Q: What is the target?

A: It is ribosomal protein L15 (RP-L18e, RPL18) from Nitrososphaerota, or possibly one domain of it.

Q: Here is the target sequence: MTFNDYQIESIKRVARKTHAKVWTNIVKKLEHDHEINVGNLSRVTKTGDVIAVPGKVLGAGVIEHSITIGAVSFSETAKVKIKNAGGTVMLIEKLVETNPDGKGVKIFVG

Here is the starting minibinder, 67 residues long: DPYTIMSGVSQALFEIDVFLDDIIYNPKSSEEDKALARRLKKIVARMRKLAYEEFKRAVAEEERRNQ

Folding the sequences together gives this model.
Amino acid sequence: MTFNDYQIESIKRVARKTHAKVWTNIVKKLEHDHEINVGNLSRVTKTGDVIAVPGKVLGAGVIEHSITIGAVSFSETAKVKIKNAGGTVMLIEKLVETNPDGKGVKIFVG
Amino acid sequence: DPYTIMSGVSQALFEIDVFLDDIIYNPKSSEEDKALARRLKKIVARMRKLAYEEFKRAVAEEERRNQ
Repeated sequence: MTFNDYQIESIKRVARKTHAKVWTNIVKKLEHDHEINVGNLSRVTKTGDVIAVPGKVLGAGVIEHSITIGAVSFSETAKVKIKNAGGTVMLIEKLVETNPDGKGVKIFVG
Repeated sequence: DPYTIMSGVSQALFEIDVFLDDIIYNPKSSEEDKALARRLKKIVARMRKLAYEEFKRAVAEEERRNQ
């Protein structure tokens, strides 16, 4: 059992209890590797959005508005840039735990 | 529940890692502070690995009890 398998199973456990389509969709997307840069996130998100990325967030580009984002992993510069814009970063299994019904969560894969 | 505990521990270690990255990537940080932060990141990585091993043991034990 790898760390990524732990994350997937943690999400599956919540999805089974709440029947949230958002989290079952996230589990499916985790079958493949995904990467998205903060610049892409900036173009597709607005201040206050709650974002789930079933992959790695990379640091290329600029983001100047705040988002709350959970991902499998973040590059060091991605974490810094998102925080500097007033945002919040967390691991995806924590985002799922705090938003178990998935309401208001947007999914981006890149 | 091992999953709830591991989720909390993993997030706490991630937040420490974020704090250390803020030091390393701040141009106002001294080179001494950056070097210390880099050493501390290695400790965080080891803690994450050790916590995961303990989590795997806890999950295996729970599965045996629930058979």

Where do they meet?

A: Two binder helices lie against a site formed by the target's N-terminal region and by helices and a strand nearer its C-terminus. Every structure and outcome here reflects a computer model's prediction of the interface rather than a laboratory measurement. Each variant is compared with the parent, the best design up to that point.

Q: What happens with serine in place of the binder's Asp1?

A: Predicted binding is unchanged, so the parent stays. Asp1, in a loop, forms a salt bridge with target Arg13, while serine finds no lasting partner. That bridge appears dispensable.

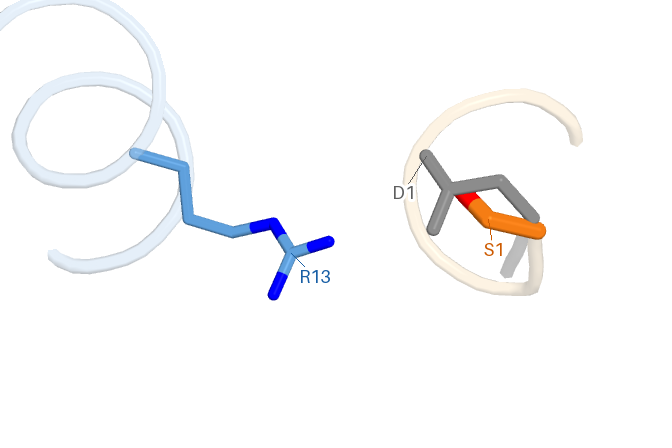
Serine (orange) in place of Asp1 (gray), with target Arg13 in blue. Dashes in these pictures mark polar contacts in a single prediction; the discussion ignores those that don't recur across predictions.

Q: And methionine in place of both Asp22 and Tyr25?

A: Predicted binding is improved, and this variant becomes the parent. Both positions are in the binder's first helix. Met22 trades a salt bridge with target Lys83 for packing against Val80 and Lys83, while Met25 covers target Glu76, Thr77 and Val80 as tyrosine does. Added nonpolar contact may explain the gain, but neither swap can be credited alone.

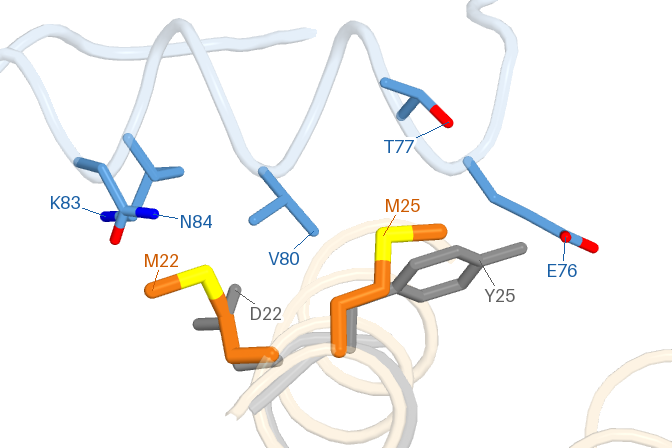
Methionines in place of Asp22 and Tyr25, with target Glu76, Thr77, Val80, Lys83 and Asn84.

Q: What about serine in place of that Met25?

A: The calculation has no real preference, and Met25 stays. Serine keeps contact with target Val80 but loses Glu76 and Thr77, suggesting that a large side chain is unnecessary here.

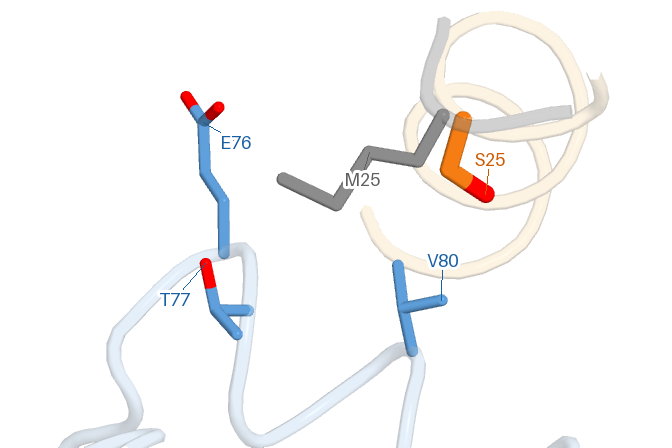
Serine in place of Met25, with target Glu76, Thr77 and Val80.

Q: How does aspartate fare in place of Ser7, in the first helix?

A: It is disfavored by the calculation and dropped. Serine hydrogen-bonds to target Glu97. Aspartate makes hydrogen bonds to target Tyr6 and Ser10, but brings a negative charge near Glu93 and Glu97. Repulsion probably outweighs the new bonds.

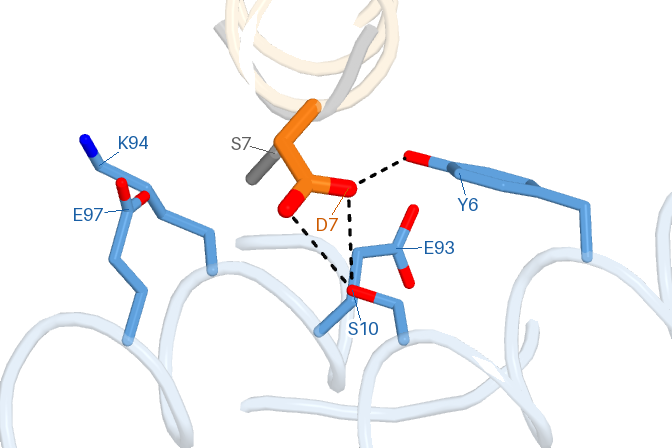
Aspartate in place of Ser7, with target Tyr6, Ser10, Glu93, Lys94 and Glu97.

Q: What does valine do in place of both Tyr3 and Phe14?

A: Predicted binding is greatly reduced, so the parent stands. In its first helix, Tyr3 rests against target Tyr6, Glu9, Ser10 and Arg13, and Phe14 against target Phe74, Lys79, Val89, Met90 and Leu91. The variant cannot be placed reliably on the target. Valine is probably too small to replace one or both rings.

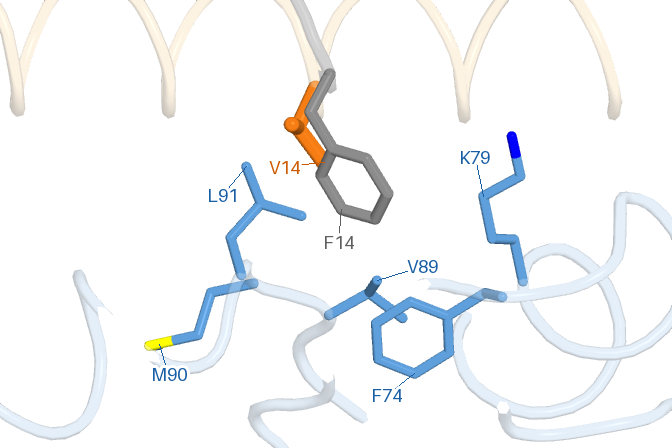
Valine in place of Phe14, with target Phe74, Lys79, Val89, Met90 and Leu91.

Q: And asparagine in place of Phe14, on its own?

A: This variant is strongly disfavored by the calculation, and Phe14 stays. Asparagine hydrogen-bonds to the backbone of target Val89, but the ring's packing disappears. This largely hydrophobic patch seems to need a bulky nonpolar partner, for which a small polar amide is a poor substitute.

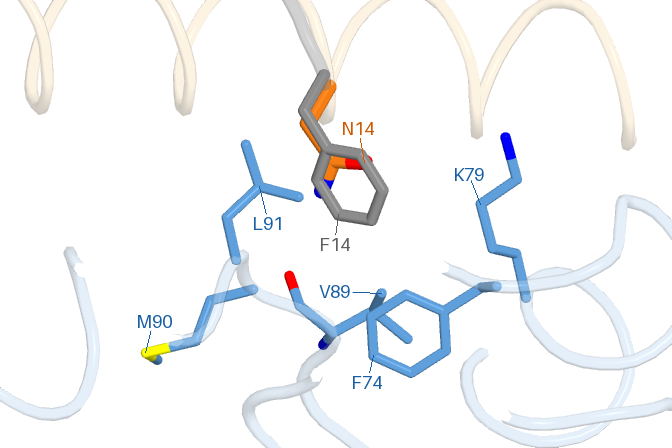
Asparagine in place of Phe14, with target Phe74, Lys79, Val89, Met90 and Leu91.

Q: What about isoleucine in place of Ser7?

A: The swap is favored by the calculation and joins the parent. The hydrogen bond to target Glu97 goes, the backbone hydrogen bond with target Tyr6 remains, and isoleucine nestles against Tyr6, Glu93, Lys94 and Glu97. Even charged side chains have nonpolar stems, which isoleucine can plausibly cover without the repulsion that aspartate meets.

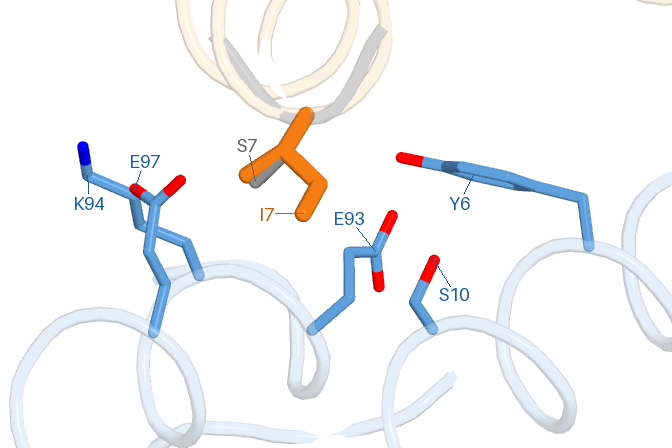
Isoleucine in place of Ser7, with target Tyr6, Ser10, Glu93, Lys94 and Glu97.

Q: How about alanine in place of Asp17, in the first helix?

A: Predicted binding is unchanged, and Asp17 is retained. Its salt bridge with target Lys79 is lost, but binder Lys41 also no longer sits near that same positive charge. The effects may offset each other.

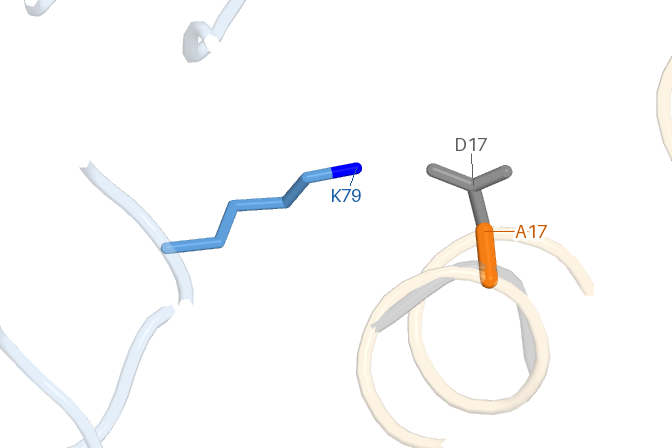
Alanine in place of Asp17, with target Lys79.

Q: What comes of serine in place of Ile7, with glutamate in place of Lys56?

A: Together they reduce predicted binding, and neither is kept. Serine regains its hydrogen bond to target Glu97 but gives up isoleucine's packing. In the second helix, Lys56 lies against target Met1, which glutamate only grazes. The earlier comparison of serine and isoleucine makes position 7 the likelier cause.

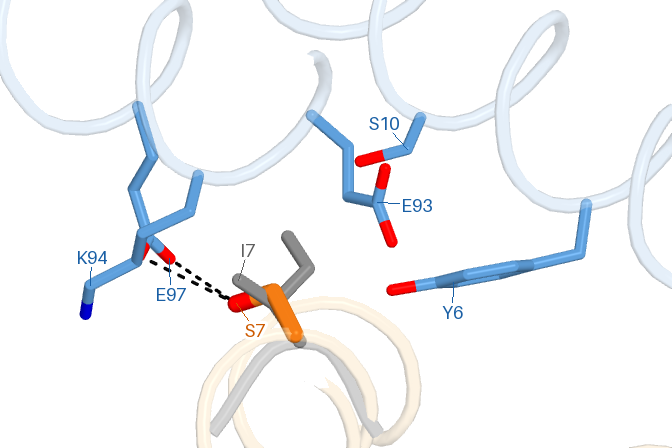
Serine in place of Ile7, with target Tyr6, Ser10, Glu93, Lys94 and Glu97.

Q: And leucine in place of Val18, also with glutamate in place of Lys56?

A: Predicted binding holds level, so the parent stays. Val18, in the first helix, touches target Lys79, Lys83 and Val89; leucine keeps both lysines and exchanges Val89 for Val80. Glu56 again hardly reaches target Met1, suggesting that this contact matters little.

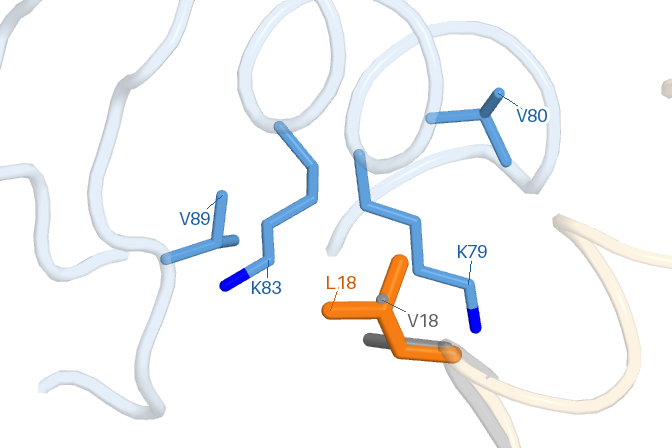
Leucine in place of Val18, with target Lys79, Val80, Lys83 and Val89.

Q: What about lysine in place of Val18, with phenylalanine in place of Asp21?

A: The pair is heavily disfavored by the calculation and discarded. In the parent's first helix, Asp21 touches target Glu76 and forms a salt bridge with Lys79. The variant has no dependable modelled position, so its contacts are unknown. Losing that bridge while adding positive charge near target Lys79 and Lys83 could be responsible.

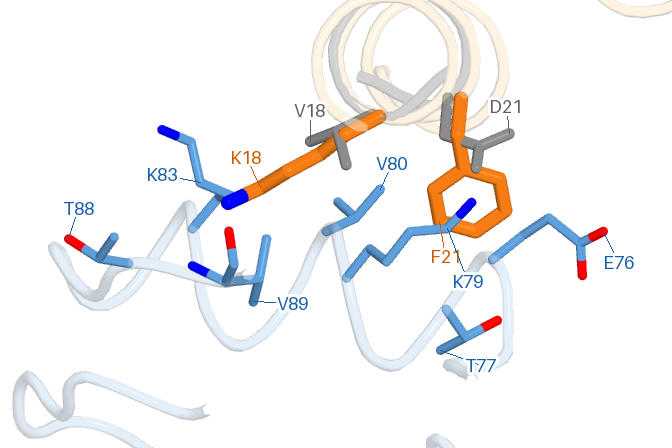
Lysine in place of Val18 and phenylalanine in place of Asp21, overlaid on the parent's pose, with target residues including Glu76, Lys79, Lys83 and Val89.

Q: How does arginine fare in place of Lys41, in the second helix?

A: It leaves predicted binding unchanged and is not adopted. Lysine sits near the like charge of target Lys79, whereas arginine forms a salt bridge with target Glu76. Binder Asp17 loses its bridge to Lys79, however, perhaps cancelling any benefit.

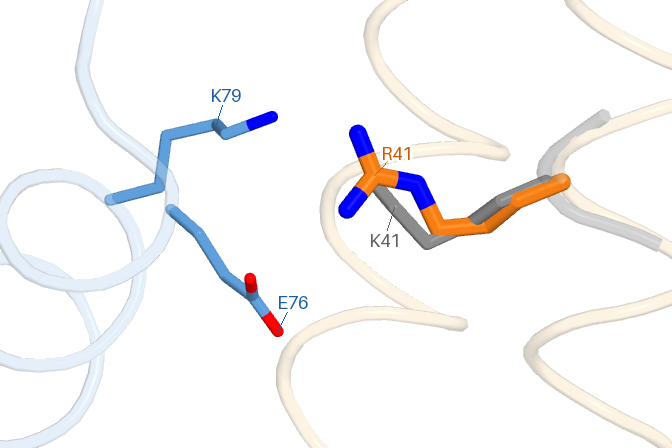
Arginine in place of Lys41, with target Glu76 and Lys79.

Q: And glutamate in place of Val18, with asparagine in place of Asp21?

A: Predicted binding is sharply reduced, and the parent stands. Glu18 gains a salt bridge with target Lys83 but loses valine's contact with Lys79 and Val89. Asn21 hydrogen-bonds to target Glu76 but lacks the bridge to Lys79. The new polar contacts apparently cannot repay these losses, though each swap's share is unresolved.

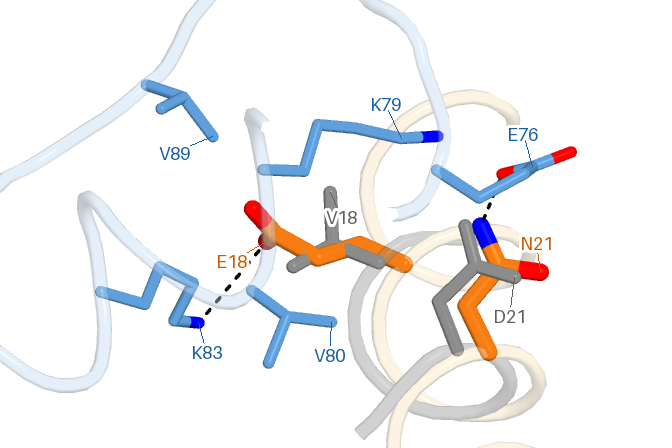
Glutamate in place of Val18 and asparagine in place of Asp21, with target Glu76, Lys79, Val80, Lys83 and Val89.

Q: What does glutamate do in place of Asp17?

A: Predicted binding is about the same, so Asp17 stays. Despite keeping the charge, glutamate scarcely meets target Lys79. As with alanine, the salt bridge goes, along with binder Lys41's closeness to Lys79.

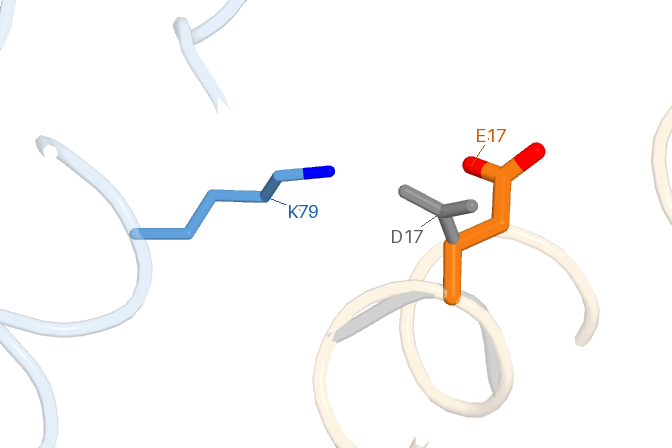
Glutamate in place of Asp17, with target Lys79.

Q: How about glutamate in place of Thr4, in the first helix?

A: The calculation rates the two alike, and Thr4 remains. Either side chain only brushes target Glu97, which probably explains the indifference.

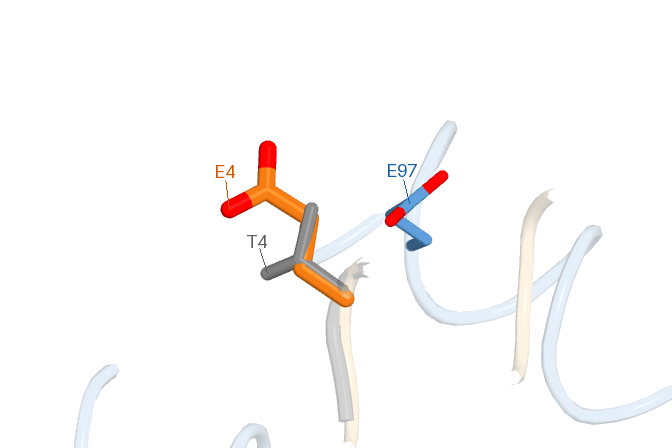
Glutamate in place of Thr4, with target Glu97.

Q: What happens with leucine in place of Gln11, in the same helix?

A: Predicted binding is reduced, so Gln11 stays. Glutamine lies against target Met90 and Lys94 and hydrogen-bonds to the backbone of Leu91. Leucine touches target Leu91, Glu93 and Lys94 but cannot make that bond, and binder Ile7 loses its backbone hydrogen bond with target Tyr6. Glutamine may therefore help seat the helix.

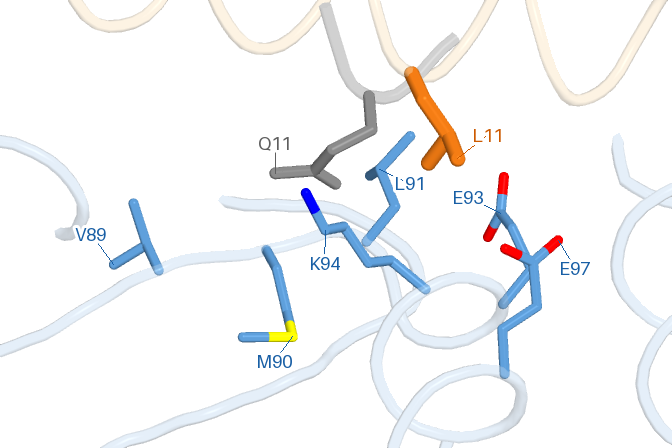
Leucine in place of Gln11, with target Val89, Met90, Leu91, Glu93, Lys94 and Glu97.

Q: Which design ranks highest overall?

A: The one with isoleucine in place of Ser7 and methionine in place of both Asp22 and Tyr25. Its predicted binding is greatly improved over the start, and its interface is modelled with confidence. Its sequence is: DPYTIMIGVSQALFEIDVFLDMIIMNPKSSEEDKALARRLKKIVARMRKLAYEEFKRAVAEEERRNQ

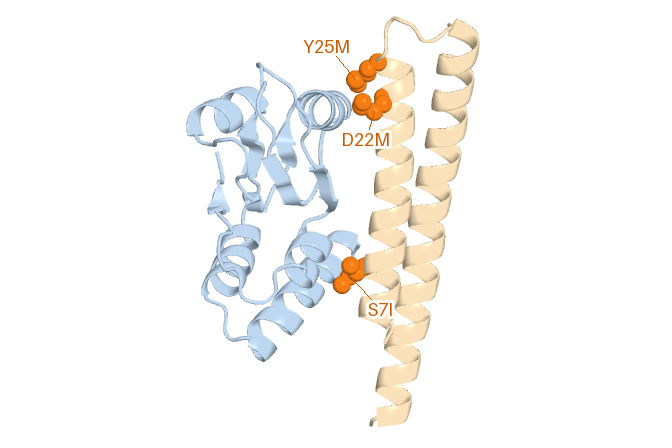
The whole final complex, with the target pale blue, the binder pale orange and the side chains that differ from the start as orange spheres.

Q: So what does this target want from a binder?

A: The predictions favor a first helix with a large hydrophobic ring at position 14, facing the patch around target Phe74 and Leu91. They also favor nonpolar isoleucine at 7 and a glutamine at 11 that reaches the target backbone. Methionines at 22 and 25 are favored as a pair, although 25 tolerates serine. Valine or leucine at 18 with aspartate at 21 suits the region around target Lys79, though their separate contributions are uncertain. Binder positions 1, 4, 17 and 41 tolerate the swaps considered.

The predictions argue against negative charge at 7, leucine at 11, a small polar residue at 14, shrinking the rings at 3 and 14 together, and putting a charge at 18 while removing the one at 21.